Side-chain preferences of a minibinder against a glutaredoxin family protein

The surface covered by the binder ran along a strand of the target and the loop after it, with helices on either side. It offered exposed tryptophan, tyrosine and histidine rings, bordered by charged side chains. The target was a glutaredoxin family protein from Actinomycetota, possibly a single domain of it, and the binder was a helical minibinder of 91 residues.

Target sequence: MARRPEVTLYKASGCHLCERALQVVEEVRAEREFELRVVGIDGDPELEARYREWLPVVEIDGRRAFVYHVQAADLRRRLAGSE

Starting binder: SLEEEEAAELPSWTASDILELARRAERRARKIVEEGDRDPEEARRALAEQMEFAILFQRMELRRRPGSADARRLRESLARLERIYRRFMAQ

Folding the sequences together gives this model.
Amino acid sequence: MARRPEVTLYKASGCHLCERALQVVEEVRAEREFELRVVGIDGDPELEARYREWLPVVEIDGRRAFVYHVQAADLRRRLAGSE
Amino acid sequence: SLEEEEAAELPSWTASDILELARRAERRARKIVEEGDRDPEEARRALAEQMEFAILFQRMELRRRPGSADARRLRESLARLERIYRRFMAQ
Repeated sequence: MARRPEVTLYKASGCHLCERALQVVEEVRAEREFELRVVGIDGDPELEARYREWLPVVEIDGRRAFVYHVQAADLRRRLAGSE
Repeated sequence: SLEEEEAAELPSWTASDILELARRAERRARKIVEEGDRDPEEARRALAEQMEFAILFQRMELRRRPGSADARRLRESLARLERIYRRFMAQ
């Protein structure tokens, strides 16, 4: 049974919406520990092709959960449901 | 509710950020409507949700500051996003 979800935020340099999404994810992380990966896509052709047009992207356990905007309450609910 | 929770976030958003969210959602939705969708169903659902939030944020910002320097851009952006949203959801 998975007890620690992995949250990955994909971002690019110069992406203000990405920085806002990161702020939300970090606020939730301060309340509850989870694995967090922050991945810049700049210069990586596979990541650029997959994520550029959707940035910011948040995945939980490899599944796309949010694009563009992260609602803190929704993130909390998804993380609570994974216990 | 989700609308109440999103309303609580709006004071931290600038008109520029609201417009950028709306622009990105509109461009992606238009591409899908006009060219077809090759993305996972989860991504399509997430996009629909973001269009709904961008519509809400624009309406609320216009209500809060109807005479702001950004009001015309917000009204034009809102009209475009509402039109493409209807087409997107009809598919």

All structures and binding effects described here were computed, not measured. Each variant made one substitution in the incumbent, the best design up to that point, and was compared with it.

1. D37E ranked about level with the starting design. This binder loop position had no lasting contact with the target as either aspartate or the longer glutamate. Elsewhere, binder K31 gained a salt bridge to target E53, and binder Q50 stopped packing against target H69. The substitution was not kept.

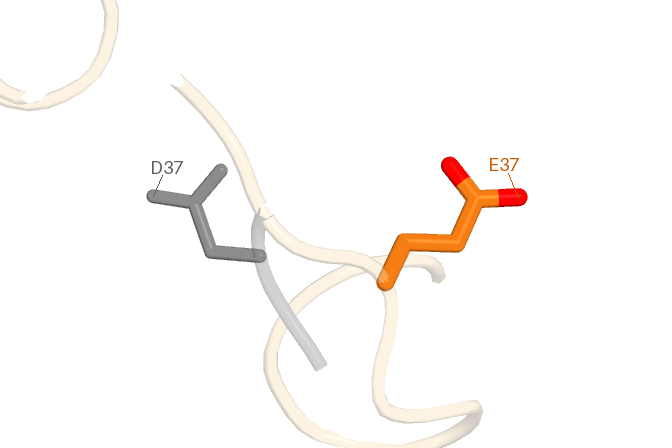
D37E, with the old binder laid onto the new pose, the old side chain gray and the new one orange; target residues, blue in close-ups, are too distant to appear here. In every panel, a dashed line is a polar contact in that particular model; the description keeps to bonds found in a majority of the models.

2. For E20W, the predicted effect was neutral. Glutamate in the binder's second helix rested against target L17, and tryptophan did the same. The much larger ring found no additional partner, which may explain why it brought no advantage. E20 stayed.

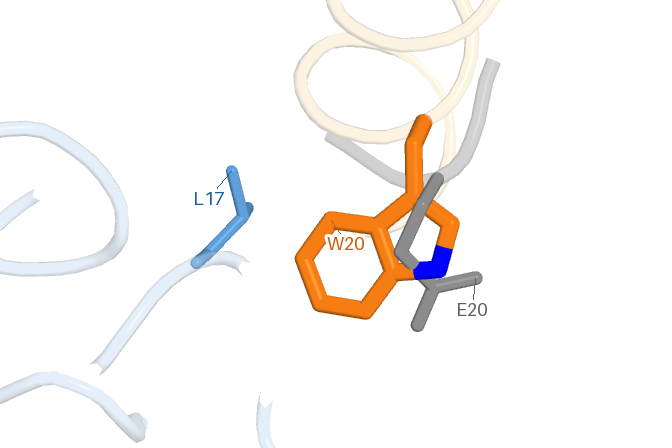
E20W beside target L17.

3. E5D left the ranking essentially unchanged. In the binder's first helix, E5 had formed a salt bridge with target R77, whereas the shorter aspartate only grazed target A73 and R77. Either the bridge mattered little or gains elsewhere, including binder A25 against target Y68, offset its loss. The incumbent stood.

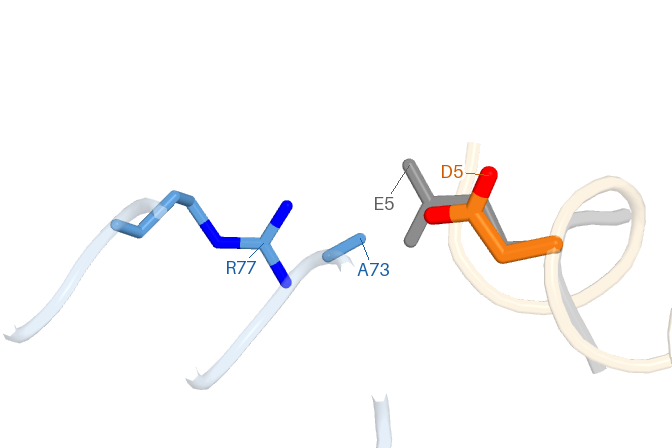
E5D with target A73 and R77.

4. L2F was predicted to make little difference to binding. Leucine near the binder's amino terminus merely brushed target R77, and so did phenylalanine. The position seemed too peripheral for an aromatic ring to bury much surface, and leucine remained.

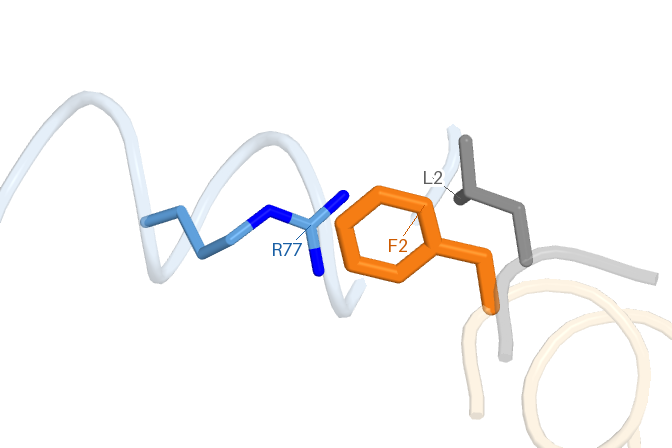
L2F near target R77.

5. E5Q ranked alongside the incumbent and was set aside. Glutamine kept the length of glutamate but lacked its charge, losing the salt bridge to target R77 and only skimming target A73. Together with E5D, this suggested that the ion pair contributed little.

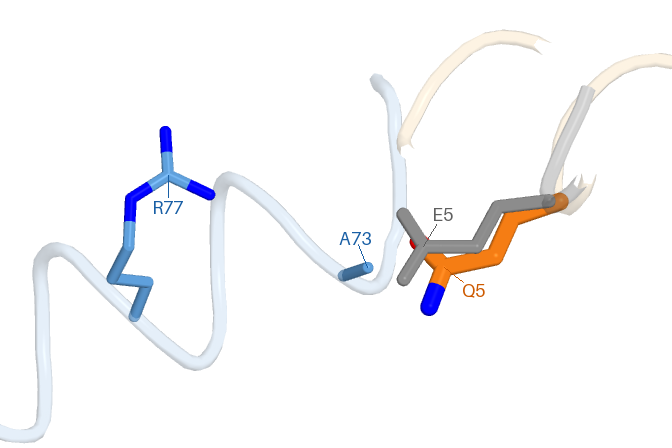
E5Q with target A73 and R77.

6. The predicted effect of L47M was negligible. Leucine in the binder's third helix lay against target W54, and the more flexible methionine reached target Y68 as well. Both nonpolar side chains apparently suited these rings, and the wider reach did not displace the incumbent.

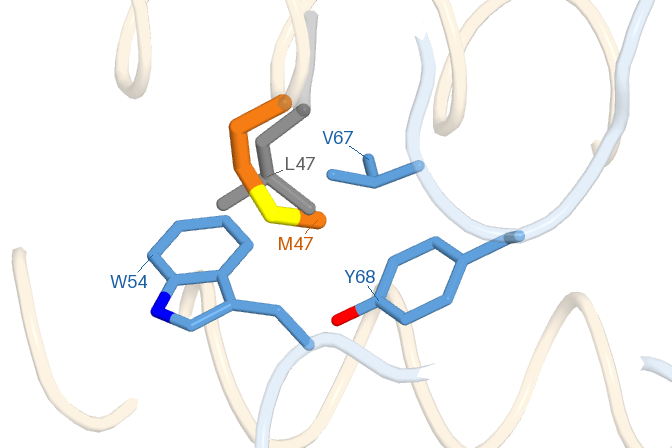
L47M among target W54, V67 and Y68.

7. A43V ranked neither better nor worse. Alanine in the binder's third helix touched target W54 and R64, and valine kept the same partners while binder D39 lost its contact with that tryptophan. The site seemed to accept a branched side chain without rewarding it, so alanine stayed.

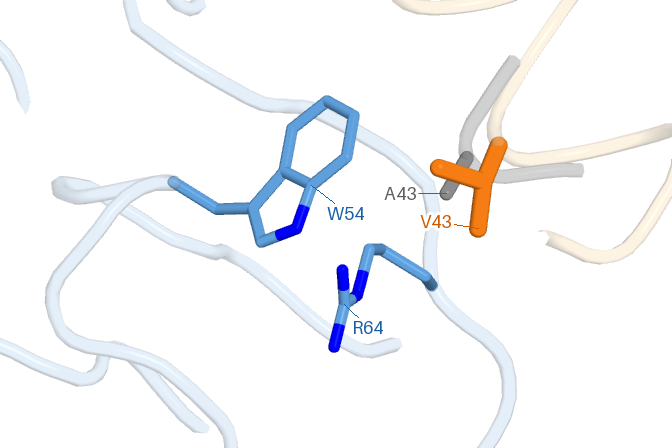
A43V with target W54 and R64.

8. E9D had no appreciable predicted effect. Glutamate in the binder's first helix had hydrogen-bonded to target H69, while the shorter aspartate held no consistent contact. Polar groups can also bond to water, which may be why the loss cost so little. The starting design remained the incumbent.

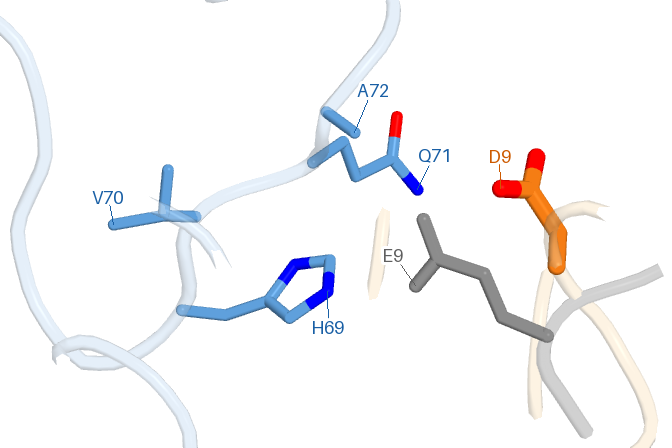
E9D with target H69, V70, Q71 and A72.

9. R28K was predicted to boost binding and became the incumbent. Arginine in the binder's second helix had leaned on target W54; lysine preserved that contact and added a salt bridge to target E53. Binder K31 also paired with target E53, and binder E9 bonded to the backbone of target A72. Those secondary contacts had each appeared in neutral variants, so the new lysine's own ion pair was the likelier source of the gain.

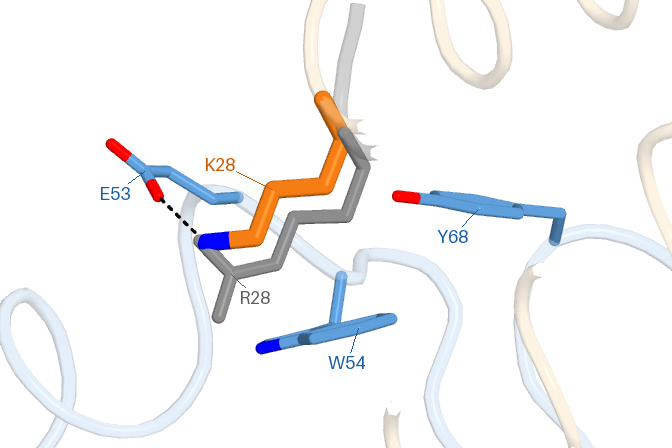
R28K with target E53, W54 and Y68.

10. D39E ranked about the same as the new incumbent. From a binder loop, aspartate and glutamate both lay against target W54. The extra methylene changed neither the charge nor the partner, and it was not carried forward.

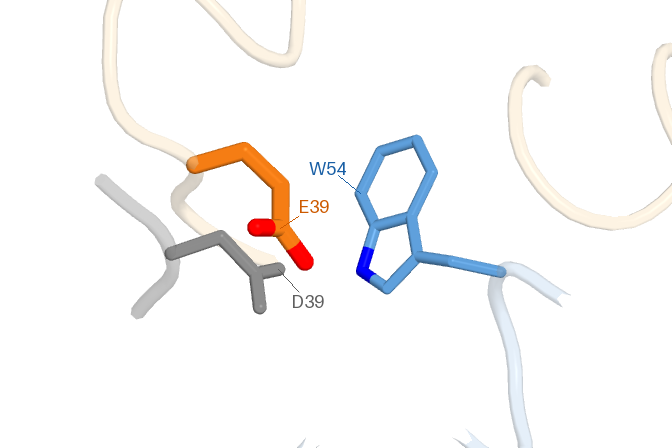
D39E beside target W54.

11. With R24Q, the predicted effect was negative. Arginine in the binder's second helix had packed against target L17 and Y68 while hydrogen-bonding to the backbone of target L55. Glutamine kept the packing but lost the bond, probably for lack of reach. Binder E9, S12 and W13 also lost contacts, while others formed around target W54 and R64, so the cost may have been spread beyond one bond. R24 was retained.

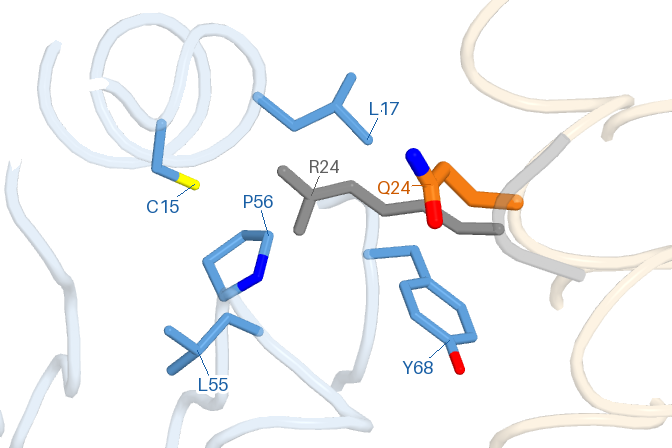
R24Q with target C15, L17, L55, P56 and Y68.

12. F53I ranked better and was carried forward with R28K. In the binder's third helix, phenylalanine and isoleucine both packed against target Q71, and the only other change was that binder F57 lost contact with target H69. A smaller aliphatic side chain may have fitted beside the target loop more easily, but the contacts did not explain the gain.

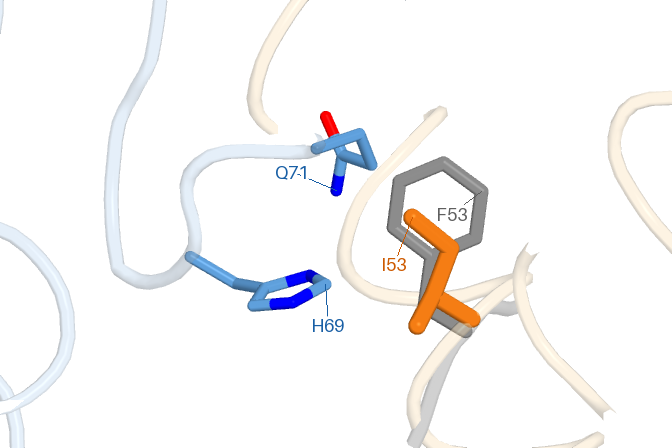
F53I with target H69 and Q71.

13. A46L was predicted to boost binding by a large margin. Alanine in the binder's third helix had scarcely reached target A65 and V67, whereas leucine lay along the strand against target R64, A65, F66 and V67. It probably filled space that a methyl group had left open, burying nonpolar surface. Binder D39 also gained a hydrogen bond to target W54, while binder A25 left target Y68. This variant became the incumbent.

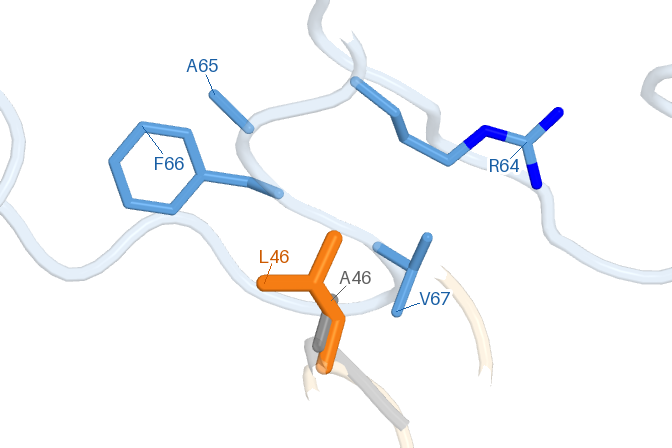
A46L with target R64, A65, F66 and V67.

14. L46V ranked worse, and leucine stayed. Valine still met target A65, F66 and V67 but fell short of target R64, and the bond from binder D39 to target W54 disappeared. With alanine and valine both behind leucine, reach appeared to matter here. Valine's lower helix propensity may have added to its disadvantage.

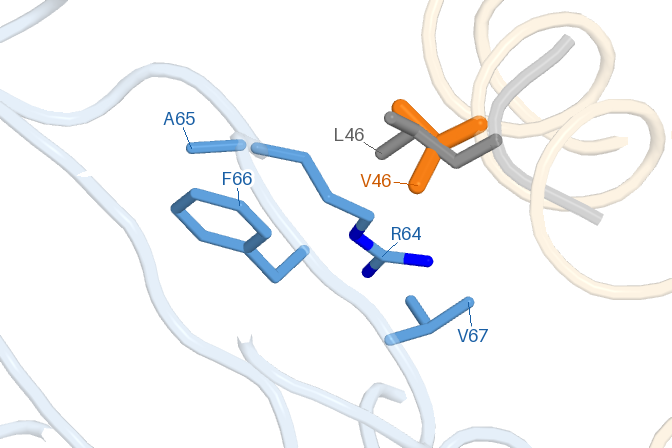
L46V with target R64, A65, F66 and V67.

15. Q50A was predicted to leave binding much as it was. Glutamine in the binder's third helix had contacted target V67, Y68 and H69 and hydrogen-bonded to the histidine's backbone; alanine touched only the tyrosine. New packing of binder E6 against target Q71 and binder L47 against target Y68 may have compensated. Q50 was kept, although its central place had evidently not made it essential.

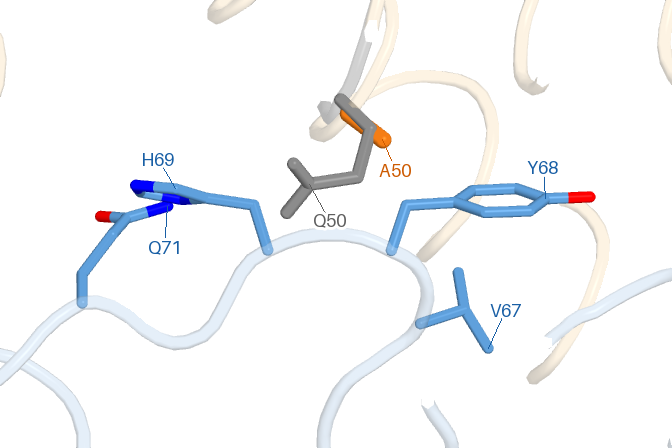
Q50A with target V67, Y68, H69 and Q71.

16. The predicted effect of E6T was positive, and the substitution joined the incumbent. Glutamate in the binder's first helix had by then only glancing contact with target H69 and Q71, and threonine had no stable contact at all. The benefit was therefore probably indirect: binder Q50 gained a hydrogen bond to target H69, and binder L47 settled against target Y68. Binder E49 also came close to target D74, which shared its negative charge.

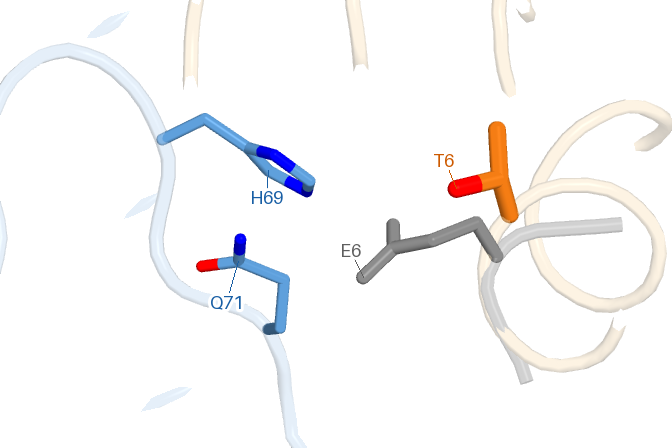
E6T with target H69 and Q71.

17. E49Q ranked on a par with the incumbent and was not adopted. In the binder's third helix, glutamine removed the like-charge pairing with target D74 and barely met that residue, while binder I53 lost contact with target H69. The repulsion may have been weak, or its relief may have been cancelled by the lost packing.

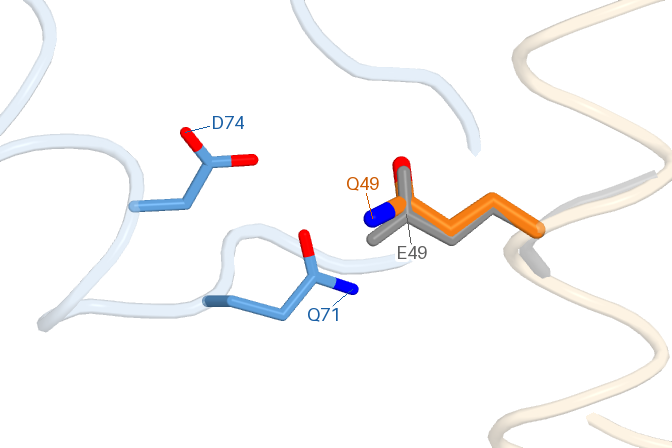
E49Q with target Q71 and D74.

The best design overall was variant 16, which carried E6T, R28K, A46L and F53I. It ranked far better than the start, and its interface was predicted with confidence.

Final binder: SLEEETAAELPSWTASDILELARRAERKARKIVEEGDRDPEEARRLLAEQMEIAILFQRMELRRRPGSADARRLRESLARLERIYRRFMAQ

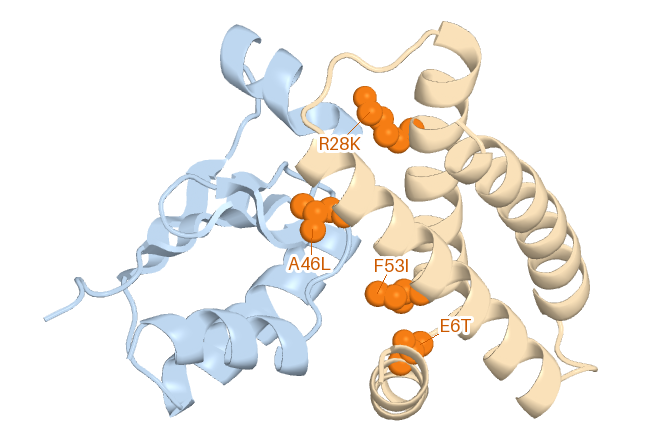
The whole final complex, with the target pale blue, the binder pale orange and the side chains that differ from the start as orange spheres.

Against this target, the predictions most clearly favored leucine at binder position 46, a nonpolar side chain long enough to cover the target strand from R64 to V67. They also favored arginine at binder position 24, reaching the backbone of target L55, and lysine at 28, pairing with target E53 beside W54. Isoleucine was preferred to phenylalanine at binder position 53, and threonine to glutamate at 6, for less certain reasons. Binder position 47 accepted leucine or methionine against the target's aromatic rings. Binder W13 and L21 between them covered target L17, Y68 and H69, and binder D17 paired with target R20, although these positions were never varied.

The changes to avoid, by these predictions, were shortening binder position 46 to valine or alanine and replacing the arginine at 24 with glutamine. Extra bulk at binder positions 2, 20 and 43 offered no modelled advantage, nor did adjusting the acidic side chains at 5, 9, 37, 39 and 49.